# Nanobody substitutions against a VbhA domain-containing antitoxin

The target, an antitoxin VbhA domain-containing protein from Alphaproteobacteria: MPKSVYDRGLLKPADIAKLQRVFDEACRRREASPDSAEAREIALNLLALHNAGMIEEDMLMEAVGFRRLEPKSA

The starting nanobody: QVQLQESGGGLVQAGGSLRLSCAASGRSISYLTVGWYRQAPGKERELVATISSSGSTKYADSVRGRFTIARDNAKNTVYLQMNSLNPEDTAVYYCNARGFDIGVYGLTEYWGQGTQVTVSS

The two are predicted to dock like this:
Amino acid sequence: MPKSVYDRGLLKPADIAKLQRVFDEACRRREASPDSAEAREIALNLLALHNAGMIEEDMLMEAVGFRRLEPKSA
Amino acid sequence: QVQLQESGGGLVQAGGSLRLSCAASGRSISYLTVGWYRQAPGKERELVATISSSGSTKYADSVRGRFTIARDNAKNTVYLQMNSLNPEDTAVYYCNARGFDIGVYGLTEYWGQGTQVTVSS
């Protein structure tokens, strides 16, 4: 379990609501089922980004709203 | 947290129609998988219809062609239009929503209280 989930005392209800909105929209855009590994990755990334100081909803959405395309390994 | 409130149940004659409503609060249904389940006395609860966040629908074979699930995002409500009802459709109908709850980092299911549908012959 990610540490930020267990540190709910540091997340206010408004923070959780904001993360939920971004999560929901990101899953919709990426067509990720709520029970998928991709959905769990989005949630983990959002919690990590918010814990690292990215609190703006628009910035969070930009960070997780699309799948990251990785170049092939060299 | 999601709260679900069903309405629209009642007594109807065979061949008739009813429209069930499931009003949600706390979260937009456009990001949830919402469905209708039913349970007749002495039977297990069974899936009737679902509508995913993308709008994809699924129906139980026993209701295909007679029931239609739809959503109205502006009203945050999901409907089940039930046509050509027969006595075998008599049951308590439950609204269900499923979604990932970031606050608990996991899947969560939410259920309504149920609404009785009784189809008389």
């Amino acid at each position: 379990m990610p540490k930020s989930v267990y540190d709910r005392g540091l997340l206010k209800p408004a923070d959780i609501a904001k993360l939920q909105r971004v999560f929901d929209e990101a899953c919709r855009r990426r067509e990720a089922s709520p029970d998928s590994a991709e959905a769990r990755e989005i949630a983990l990334n959002l919690l990590a980004l918010h814990n690292a100081g990215m609190i703006e909803e628009d910035m969070l959405m930009e960070a997780v709203g699309f799948r990251r395309l990785e170049p092939k390994s060299a | 947290q999601v709260q679900l409130q069903e309405s629209g149940g009642g007594l109807v004659q065979a061949g008739g129609s009813l429209r069930l409503s499931c009003a949600a609060s706390g979260r937009s249904i456009s990001y949830l998988t919402v469905g209708w389940y039913r349970q007749a006395p002495g039977k297990e609860r069974e899936l009737v219809a679902t509508i995913s966040s993308s709008g994809s629908t699924k129906y139980a074979d026993s209701v295909r062609g007679r029931f239609t699930i739809a959503r109205d995002n502006a009203k945050n409500t999901v409907y089940l239009q039930m046509n050509s009802l027969n006595p075998e459709d008599t049951a308590v109908y439950y609204c269900n929503a499923r979604g990932f709850d970031i606050g608990v980092y996991g899947l969560t299911e939410y259920w309504g209280q149920g609404t009785q549908v009784t189809v008389s012959s």

Residues are numbered sequentially along each chain, not by an antibody scheme. All structures and outcomes here are computed, not measured.

The site combines helical surface with a loop containing the target's Pro34 and Asp35. From the nanobody's CDR3, Phe100 and Ile102 cover a largely hydrophobic patch including Leu19, Phe23 and Ala43, and both hydrogen-bond to the target's Gln20 through their backbones. In CDR1, Arg27 forms a salt bridge with target Asp24, and Tyr31 hydrogen-bonds to target Glu25. Each candidate is built from and compared with the incumbent, the best design so far.

## Ser30→Gly/Tyr105→Pro

Ser30→Gly/Tyr105→Pro is predicted to diminish binding, and the candidate cannot be placed reliably. Ser30 only grazes target Arg28, whereas Tyr105 lies against target Met1, Ala43 and Leu44 and hydrogen-bonds to the backbone of Arg40. Proline offers neither that reach nor a hydroxyl, making it the likelier cause, although glycine could also loosen CDR1.

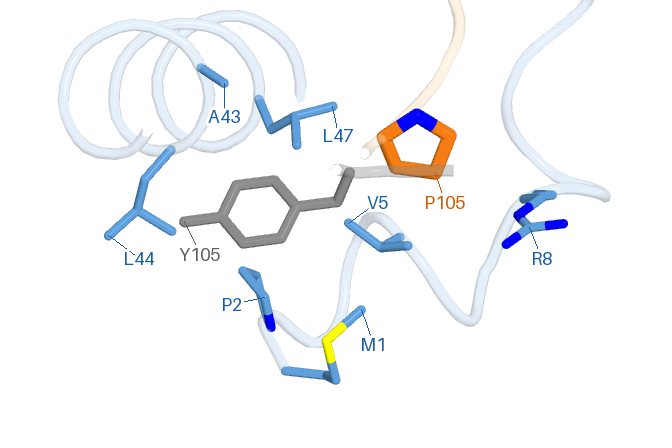
Tyr105→Pro laid onto the incumbent's pose near target Met1, Ala43, Leu44 and Leu47, with the old side chain gray, the new one orange and target residues blue. The close-ups each come from a single predicted structure, whose polar contacts are dashed; the discussion ignores those that don't recur across predictions.

## Gly103→Ala/Val104→Arg

Gly103→Ala/Val104→Arg comes out ahead in the prediction and becomes the incumbent. Gly103 merely brushes target Val5, Ile16 and Gln20, while alanine sets a methyl group against Ile16, a good hydrophobic match. Neither valine nor arginine at 104 makes a lasting target contact. The methyl is the visible gain, but the two contributions cannot be separated.

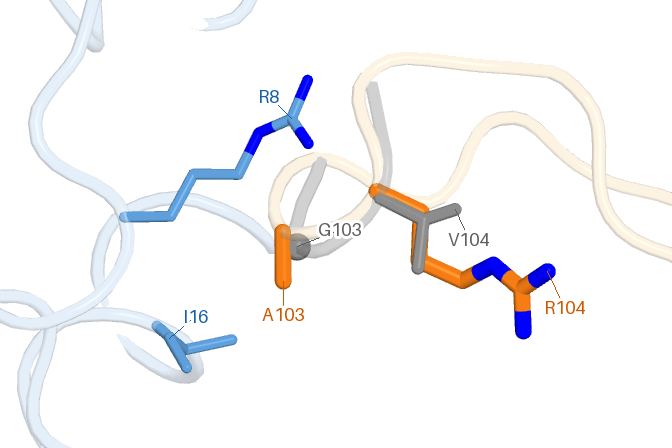
Gly103→Ala/Val104→Arg with target Arg8 and Ile16.

## Leu107→Pro/Glu109→Asp

Leu107→Pro/Glu109→Asp outperforms in silico, and both substitutions are carried forward. Proline meets target Pro34 and Asp35 as leucine does, and position 109 stays clear of the target. Elsewhere, the binder's Arg98 gains a salt bridge with target Asp35, Tyr31 gains packing against target Glu25, and Ile102 loses target Leu47. The pair may shape CDR3 so that Arg98 reaches its partner.

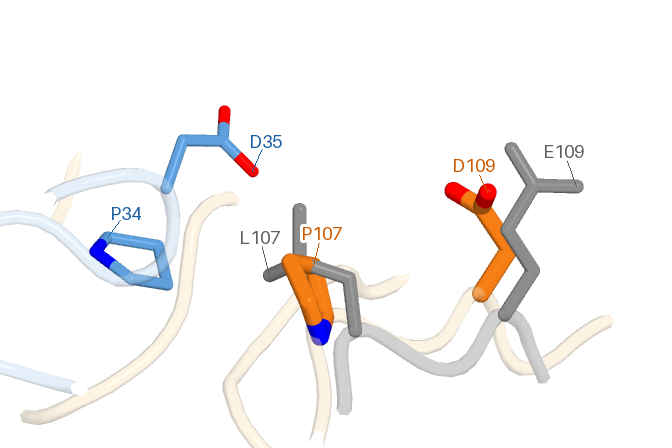
Leu107→Pro/Glu109→Asp with target Pro34 and Asp35.

## Leu32→Phe

Leu32→Phe is predicted to boost binding and joins the incumbent. Leucine has no stable target contact, and phenylalanine only skims target Pro34, but the neighboring residues rearrange. Binder Tyr31 leaves target Glu25 and Arg28 to rest on Phe23 and hydrogen-bond to Asp24, while binder Ser30 takes up Arg28. The benefit probably comes from this reseating of CDR1.

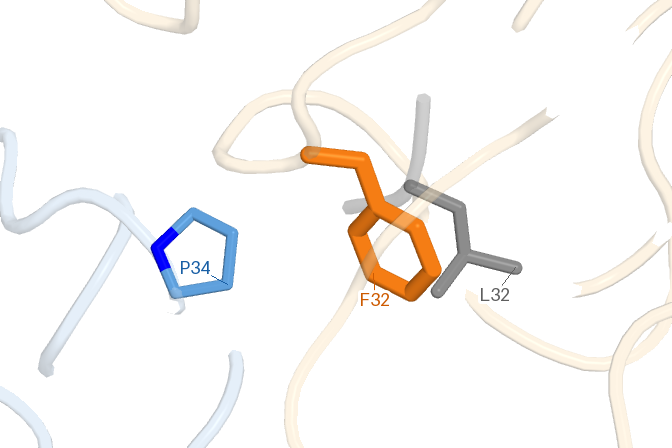
Leu32→Phe with target Pro34.

## Tyr105→Pro/Pro107→Asn

Tyr105→Pro/Pro107→Asn falls far behind in the prediction, with no dependable binding arrangement. The pair removes the tyrosine that engages target Arg40, Ala43 and Leu44, along with the proline resting on target Asp35. Both candidates bearing Pro105 lack a reliable pose, which casts suspicion on it without isolating it.

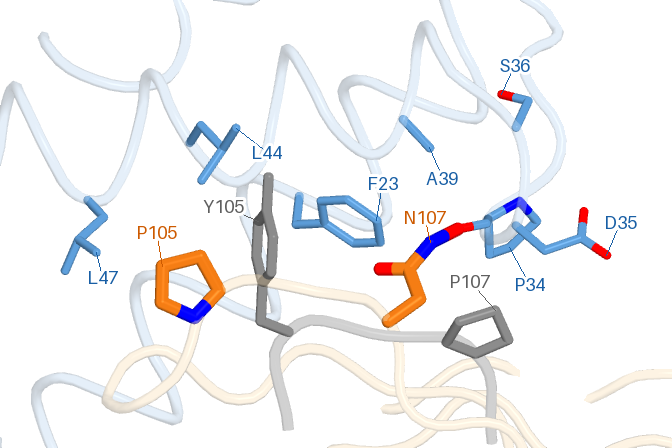
Tyr105→Pro/Pro107→Asn with target residues including Pro34, Asp35, Leu44 and Leu47.

## Ser53→Gly/Phe100→Thr

In silico, Ser53→Gly/Phe100→Thr underperforms by a wide margin. Thr100 keeps the contacts with target Gln20 and Phe23 and hydrogen-bonds to the Pro34 backbone, but loses the ring's packing against Pro34, Arg40 and Ala43. Binder Tyr105 also lets go of target Arg40 and Ala43. A small polar side chain probably underfills this space, though Gly53 in CDR2 also gives up a faint contact with the target loop.

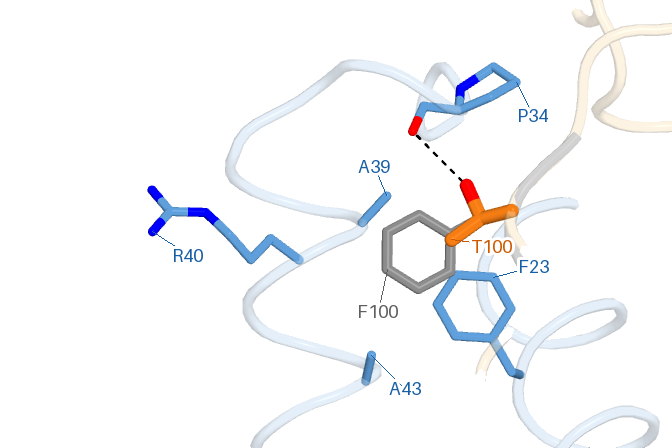
Phe100→Thr with target Phe23, Pro34, Ala39, Arg40 and Ala43.

## Arg27→Leu

Arg27→Leu alone is predicted to diminish binding severely, leaving the nanobody's placement uncertain. Arginine lies along target Gln20 and pairs its positive charge with Asp24. Leucine is shorter and uncharged, so the result suggests that this salt bridge helps anchor CDR1.

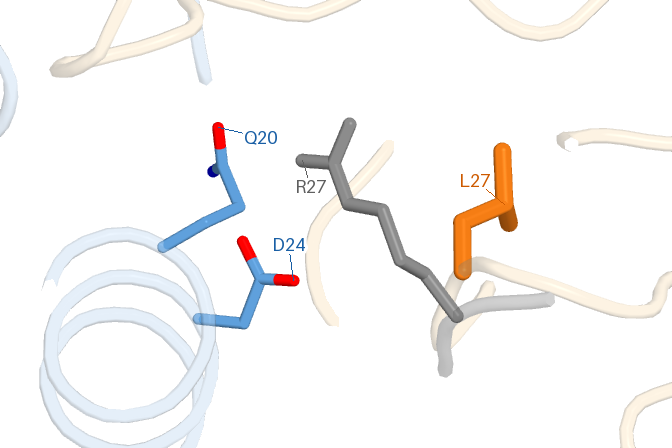
Arg27→Leu laid onto the incumbent's pose beside target Gln20 and Asp24.

## Phe32→Asn/Arg98→Glu

Phe32→Asn/Arg98→Glu comes out far behind in the prediction and yields no trustworthy pose. Glutamate puts a negative charge where arginine pairs with target Asp35, inviting repulsion. Asparagine removes the ring near target Pro34 that appears to organize CDR1. Either could account for the loss.

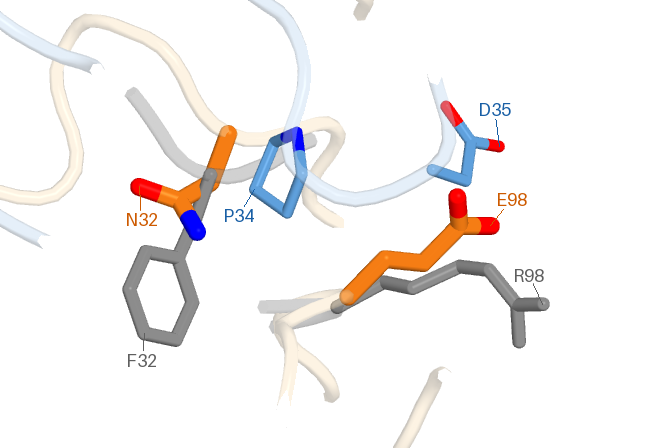
Phe32→Asn/Arg98→Glu with target Pro34 and Asp35.

## Phe100→Tyr/Asp101→Asn

Phe100→Tyr/Asp101→Asn underperforms heavily in silico. Tyrosine keeps phenylalanine's contacts, and asparagine, like aspartate, hardly reaches target Gln20. However, binder Tyr31 loses target Phe23 and its hydrogen bond to Asp24, displacing Ser30 from target Arg28. The added hydroxyl may fit poorly in its largely nonpolar surroundings, or the lost charge may matter to the loop.

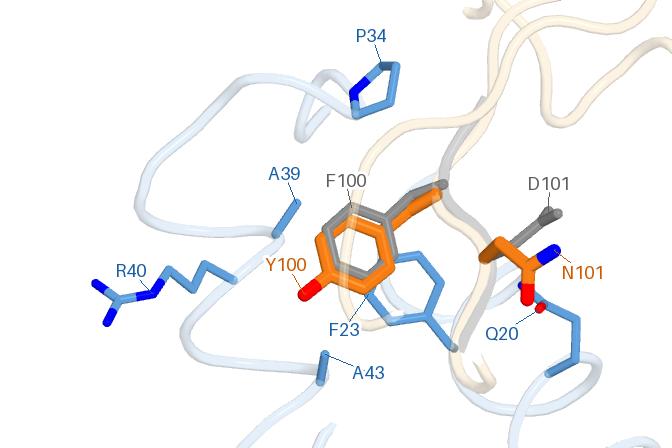
Phe100→Tyr/Asp101→Asn with target Gln20, Phe23, Pro34, Ala39, Arg40 and Ala43.

## Ser53→Tyr/Asp101→Ser

Ser53→Tyr/Asp101→Ser is predicted to diminish binding sharply. Where serine only brushes the target loop, Tyr53 covers Glu31 through Pro34 and hydrogen-bonds to the Glu31 backbone. Position 101 remains marginal to target Gln20. Meanwhile, binder Tyr31 trades target Phe23 and its Asp24 hydrogen bond for Glu25 and Arg28. The added CDR2 contact evidently fails to offset the CDR1 shift, the loss of Asp101, or both.

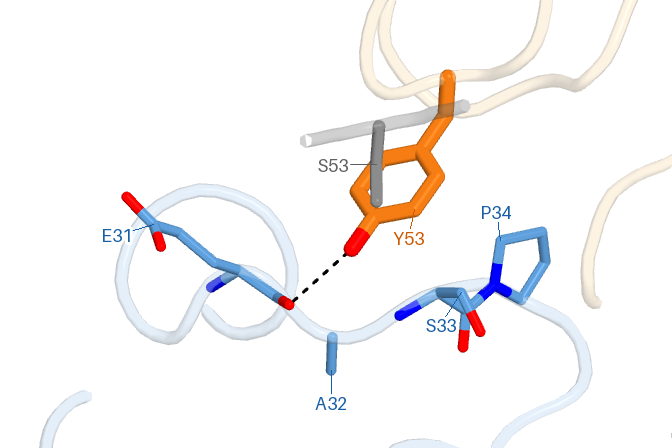
Ser53→Tyr with target Glu31, Ala32, Ser33 and Pro34.

## Asp101→Leu

Asp101→Leu comes out behind in the prediction. Both side chains make only glancing contact with target Gln20, so the contacts do not explain the result. With asparagine, serine and leucine all appearing in poorer candidates, the carboxylate may support CDR3's shape or charge balance, although only leucine is tested alone.

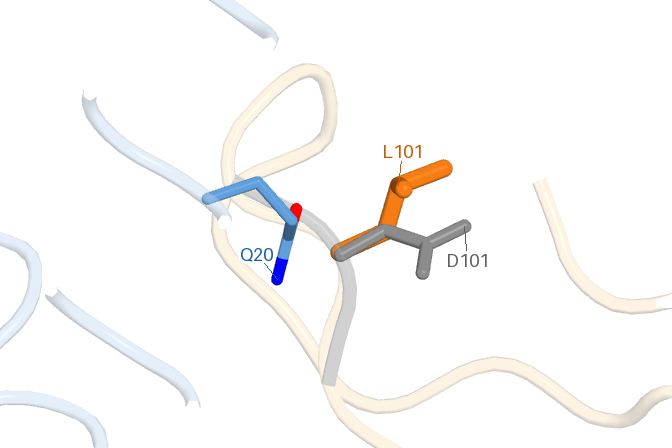
Asp101→Leu with target Gln20.

## Phe32→Trp

Phe32→Trp underperforms in silico. The indole sits more fully against target Pro34, and binder Ser53 gains target Ser33. Yet binder Tyr31 loses target Phe23 and the Asp24 hydrogen bond while picking up Glu31, and Ser30 leaves target Arg28. With leucine and tryptophan both trailing, phenylalanine seems to have the size and shape that position its neighbors best.

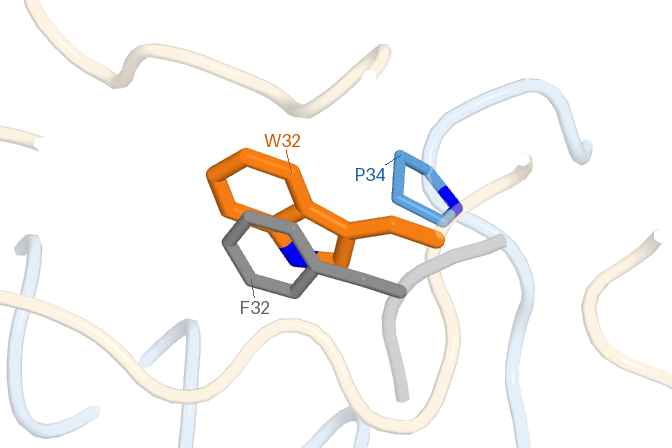
Phe32→Trp with target Pro34.

## Ser30→Asp/Thr33→Lys

Ser30→Asp/Thr33→Lys leaves predicted binding about the same, so the incumbent stays. Asp30 lies against target Arg28 as serine does, without forming the salt bridge their charges might suggest. Lys33, like threonine, only grazes target Pro34. These CDR1 positions appear to tolerate the new charges, unless opposing effects cancel.

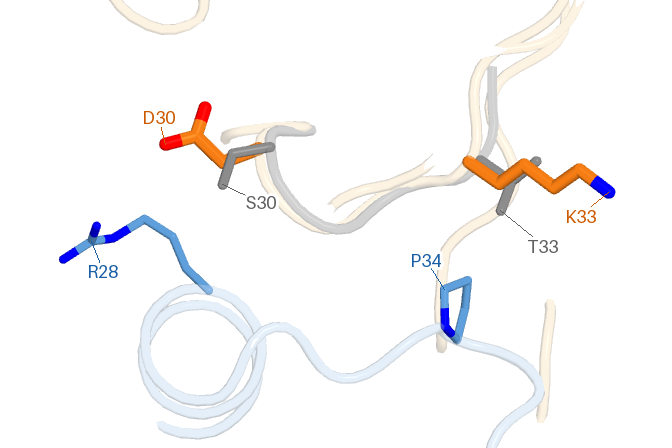
Ser30→Asp/Thr33→Lys with target Arg28 and Pro34.

## Pro107→Val

Pro107→Val lands far behind in the prediction. Valine still rests on target Asp35, and binder Tyr105 even gains target Leu47, so the contacts offer little explanation. Proline may matter because its ring restricts the CDR3 backbone, a constraint that leucine, asparagine and valine all lack.

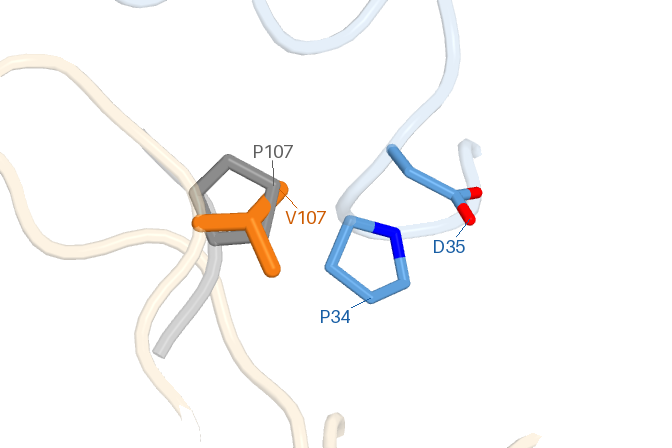
Pro107→Val with target Pro34 and Asp35.

## Ser30→Glu/Ile102→Trp

Ser30→Glu/Ile102→Trp is predicted to diminish binding greatly. Tryptophan retains isoleucine's contacts with target Leu19, Gln20, Phe23 and Ala43 and extends to Leu11, Leu46 and Leu47, but the nanobody shifts. Glu30 is out of contact with target Arg28, and binder Tyr31 loses target Phe23, Cys27 and the Asp24 hydrogen bond. The bulky indole may lever CDR1 out of place, though glutamate could contribute.

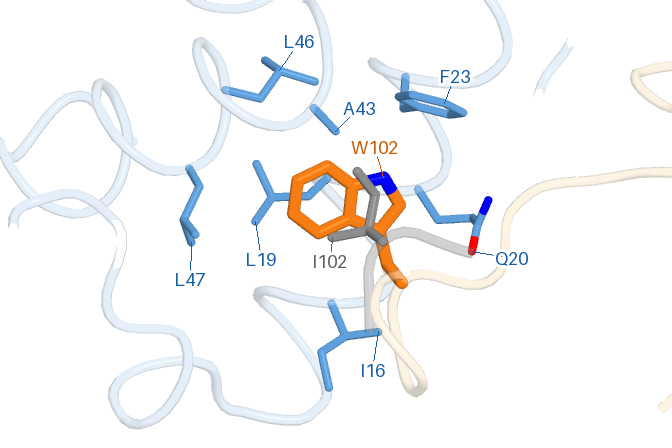
Ile102→Trp with target Ile16, Leu19, Gln20, Phe23, Ala43, Leu46 and Leu47.

## Arg27→Phe/Gly99→Ile

With Arg27→Phe/Gly99→Ile, the candidate underperforms badly in silico and has no well-defined placement. Phenylalanine, like leucine, cannot form the salt bridge with target Asp24. Isoleucine adds a branched side chain where glycine just reaches target Pro34 and may crowd the loop, but losing Arg27 could be explanation enough.

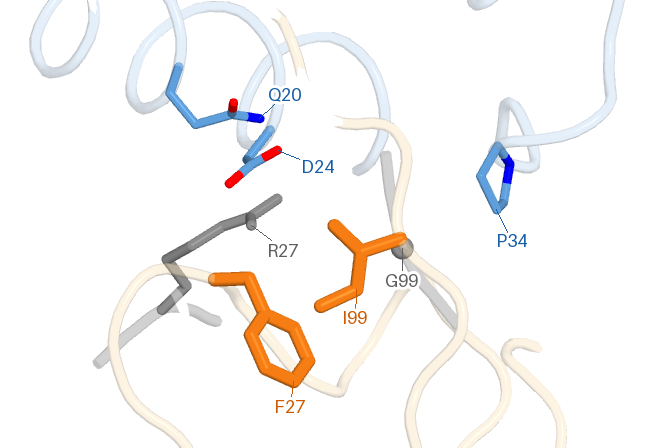
Arg27→Phe/Gly99→Ile with target Gln20, Asp24 and Pro34.

## Tyr31→Trp

Tyr31→Trp comes out roughly level in the prediction and is not adopted. Tryptophan preserves the contacts with target Phe23, Cys27 and Pro34 and the hydrogen bond to Asp24, and spreads to Arg28, Ala32 and Ser33. In exchange, binder Ser30 loses target Arg28 and Phe100 loses target Pro34. The larger ring seems partly to take over surface that other residues already cover.

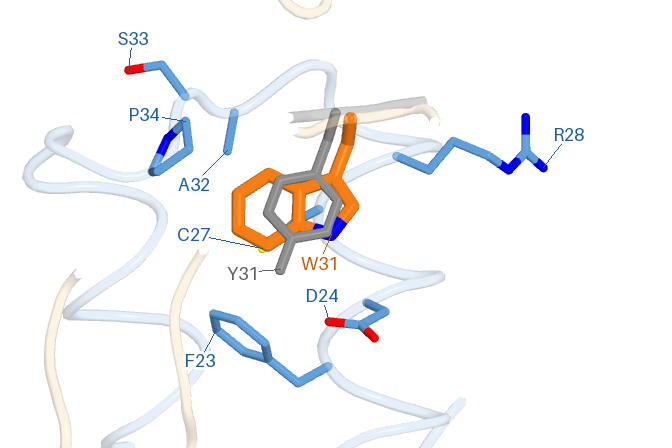
Tyr31→Trp with target Phe23, Asp24, Cys27, Arg28, Ala32, Ser33 and Pro34.

## Tyr31→Lys/Phe100→Tyr

Tyr31→Lys/Phe100→Tyr is predicted to diminish binding drastically, and no credible pose emerges. Lysine could in principle pair with target Asp24, but it lacks a flat face to lay against Phe23, Cys27 and Pro34. Tyr100 alters the other ring that meets target Phe23 and Pro34. It appears in both this and an earlier poor candidate, never alone, so its share is unresolved.

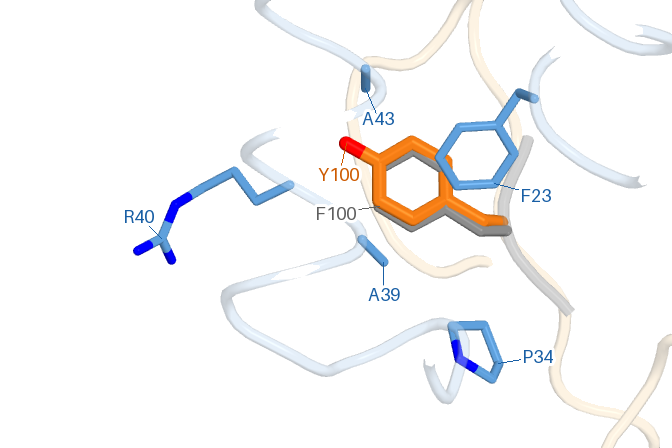
Phe100→Tyr with target Phe23, Pro34, Ala39, Arg40 and Ala43.

## The resulting design

The best design carries Leu32→Phe/Gly103→Ala/Val104→Arg/Leu107→Pro/Glu109→Asp. It comes out far ahead of the starting nanobody in the prediction, with a confidently modelled interface.

Its sequence: QVQLQESGGGLVQAGGSLRLSCAASGRSISYFTVGWYRQAPGKERELVATISSSGSTKYADSVRGRFTIARDNAKNTVYLQMNSLNPEDTAVYYCNARGFDIARYGPTDYWGQGTQVTVSS

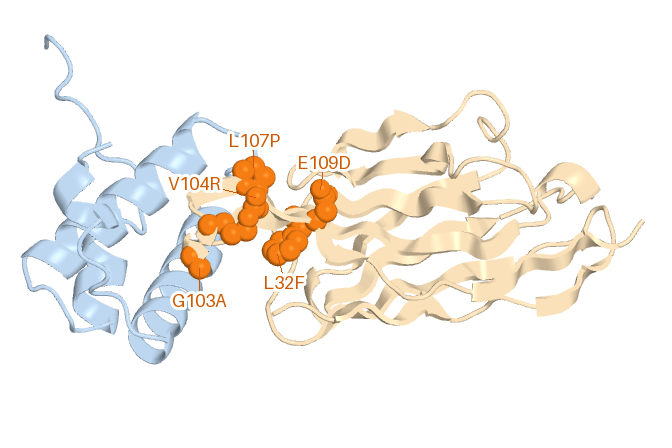
The whole final complex, with the target pale blue, the binder pale orange and side chains that differ from the start as orange spheres.

## What this target wants

The predictions favor a hydrophobic core flanked by charge pairs. Binder Phe100 and Ile102 cover target Phe23 and Ala43 while their backbones engage Gln20. Ala103 meets target Ile16, and Tyr105 lies on target Ala43 and Leu44 while hydrogen-bonding to the Arg40 backbone. Arginines at binder positions 27 and 98 pair with target Asp24 and Asp35, with the clearest evidence for Arg27.

Position 31 suits an aromatic hydrogen-bond donor, tyrosine or tryptophan, facing target Phe23 and Asp24. Phe32, Asp101 and Pro107 touch the target only modestly, yet replacing any one alone lowers predicted binding, probably through loop shape.

The predictions disfavor removing either arginine, placing proline at 105, and putting a small polar residue at 100, although most of that evidence comes from paired substitutions. They also caution against adding bulk for the sake of contact: candidates with larger rings at 32, 53 or 102 reach more of the target but pull Tyr31 off target Phe23 and come out behind.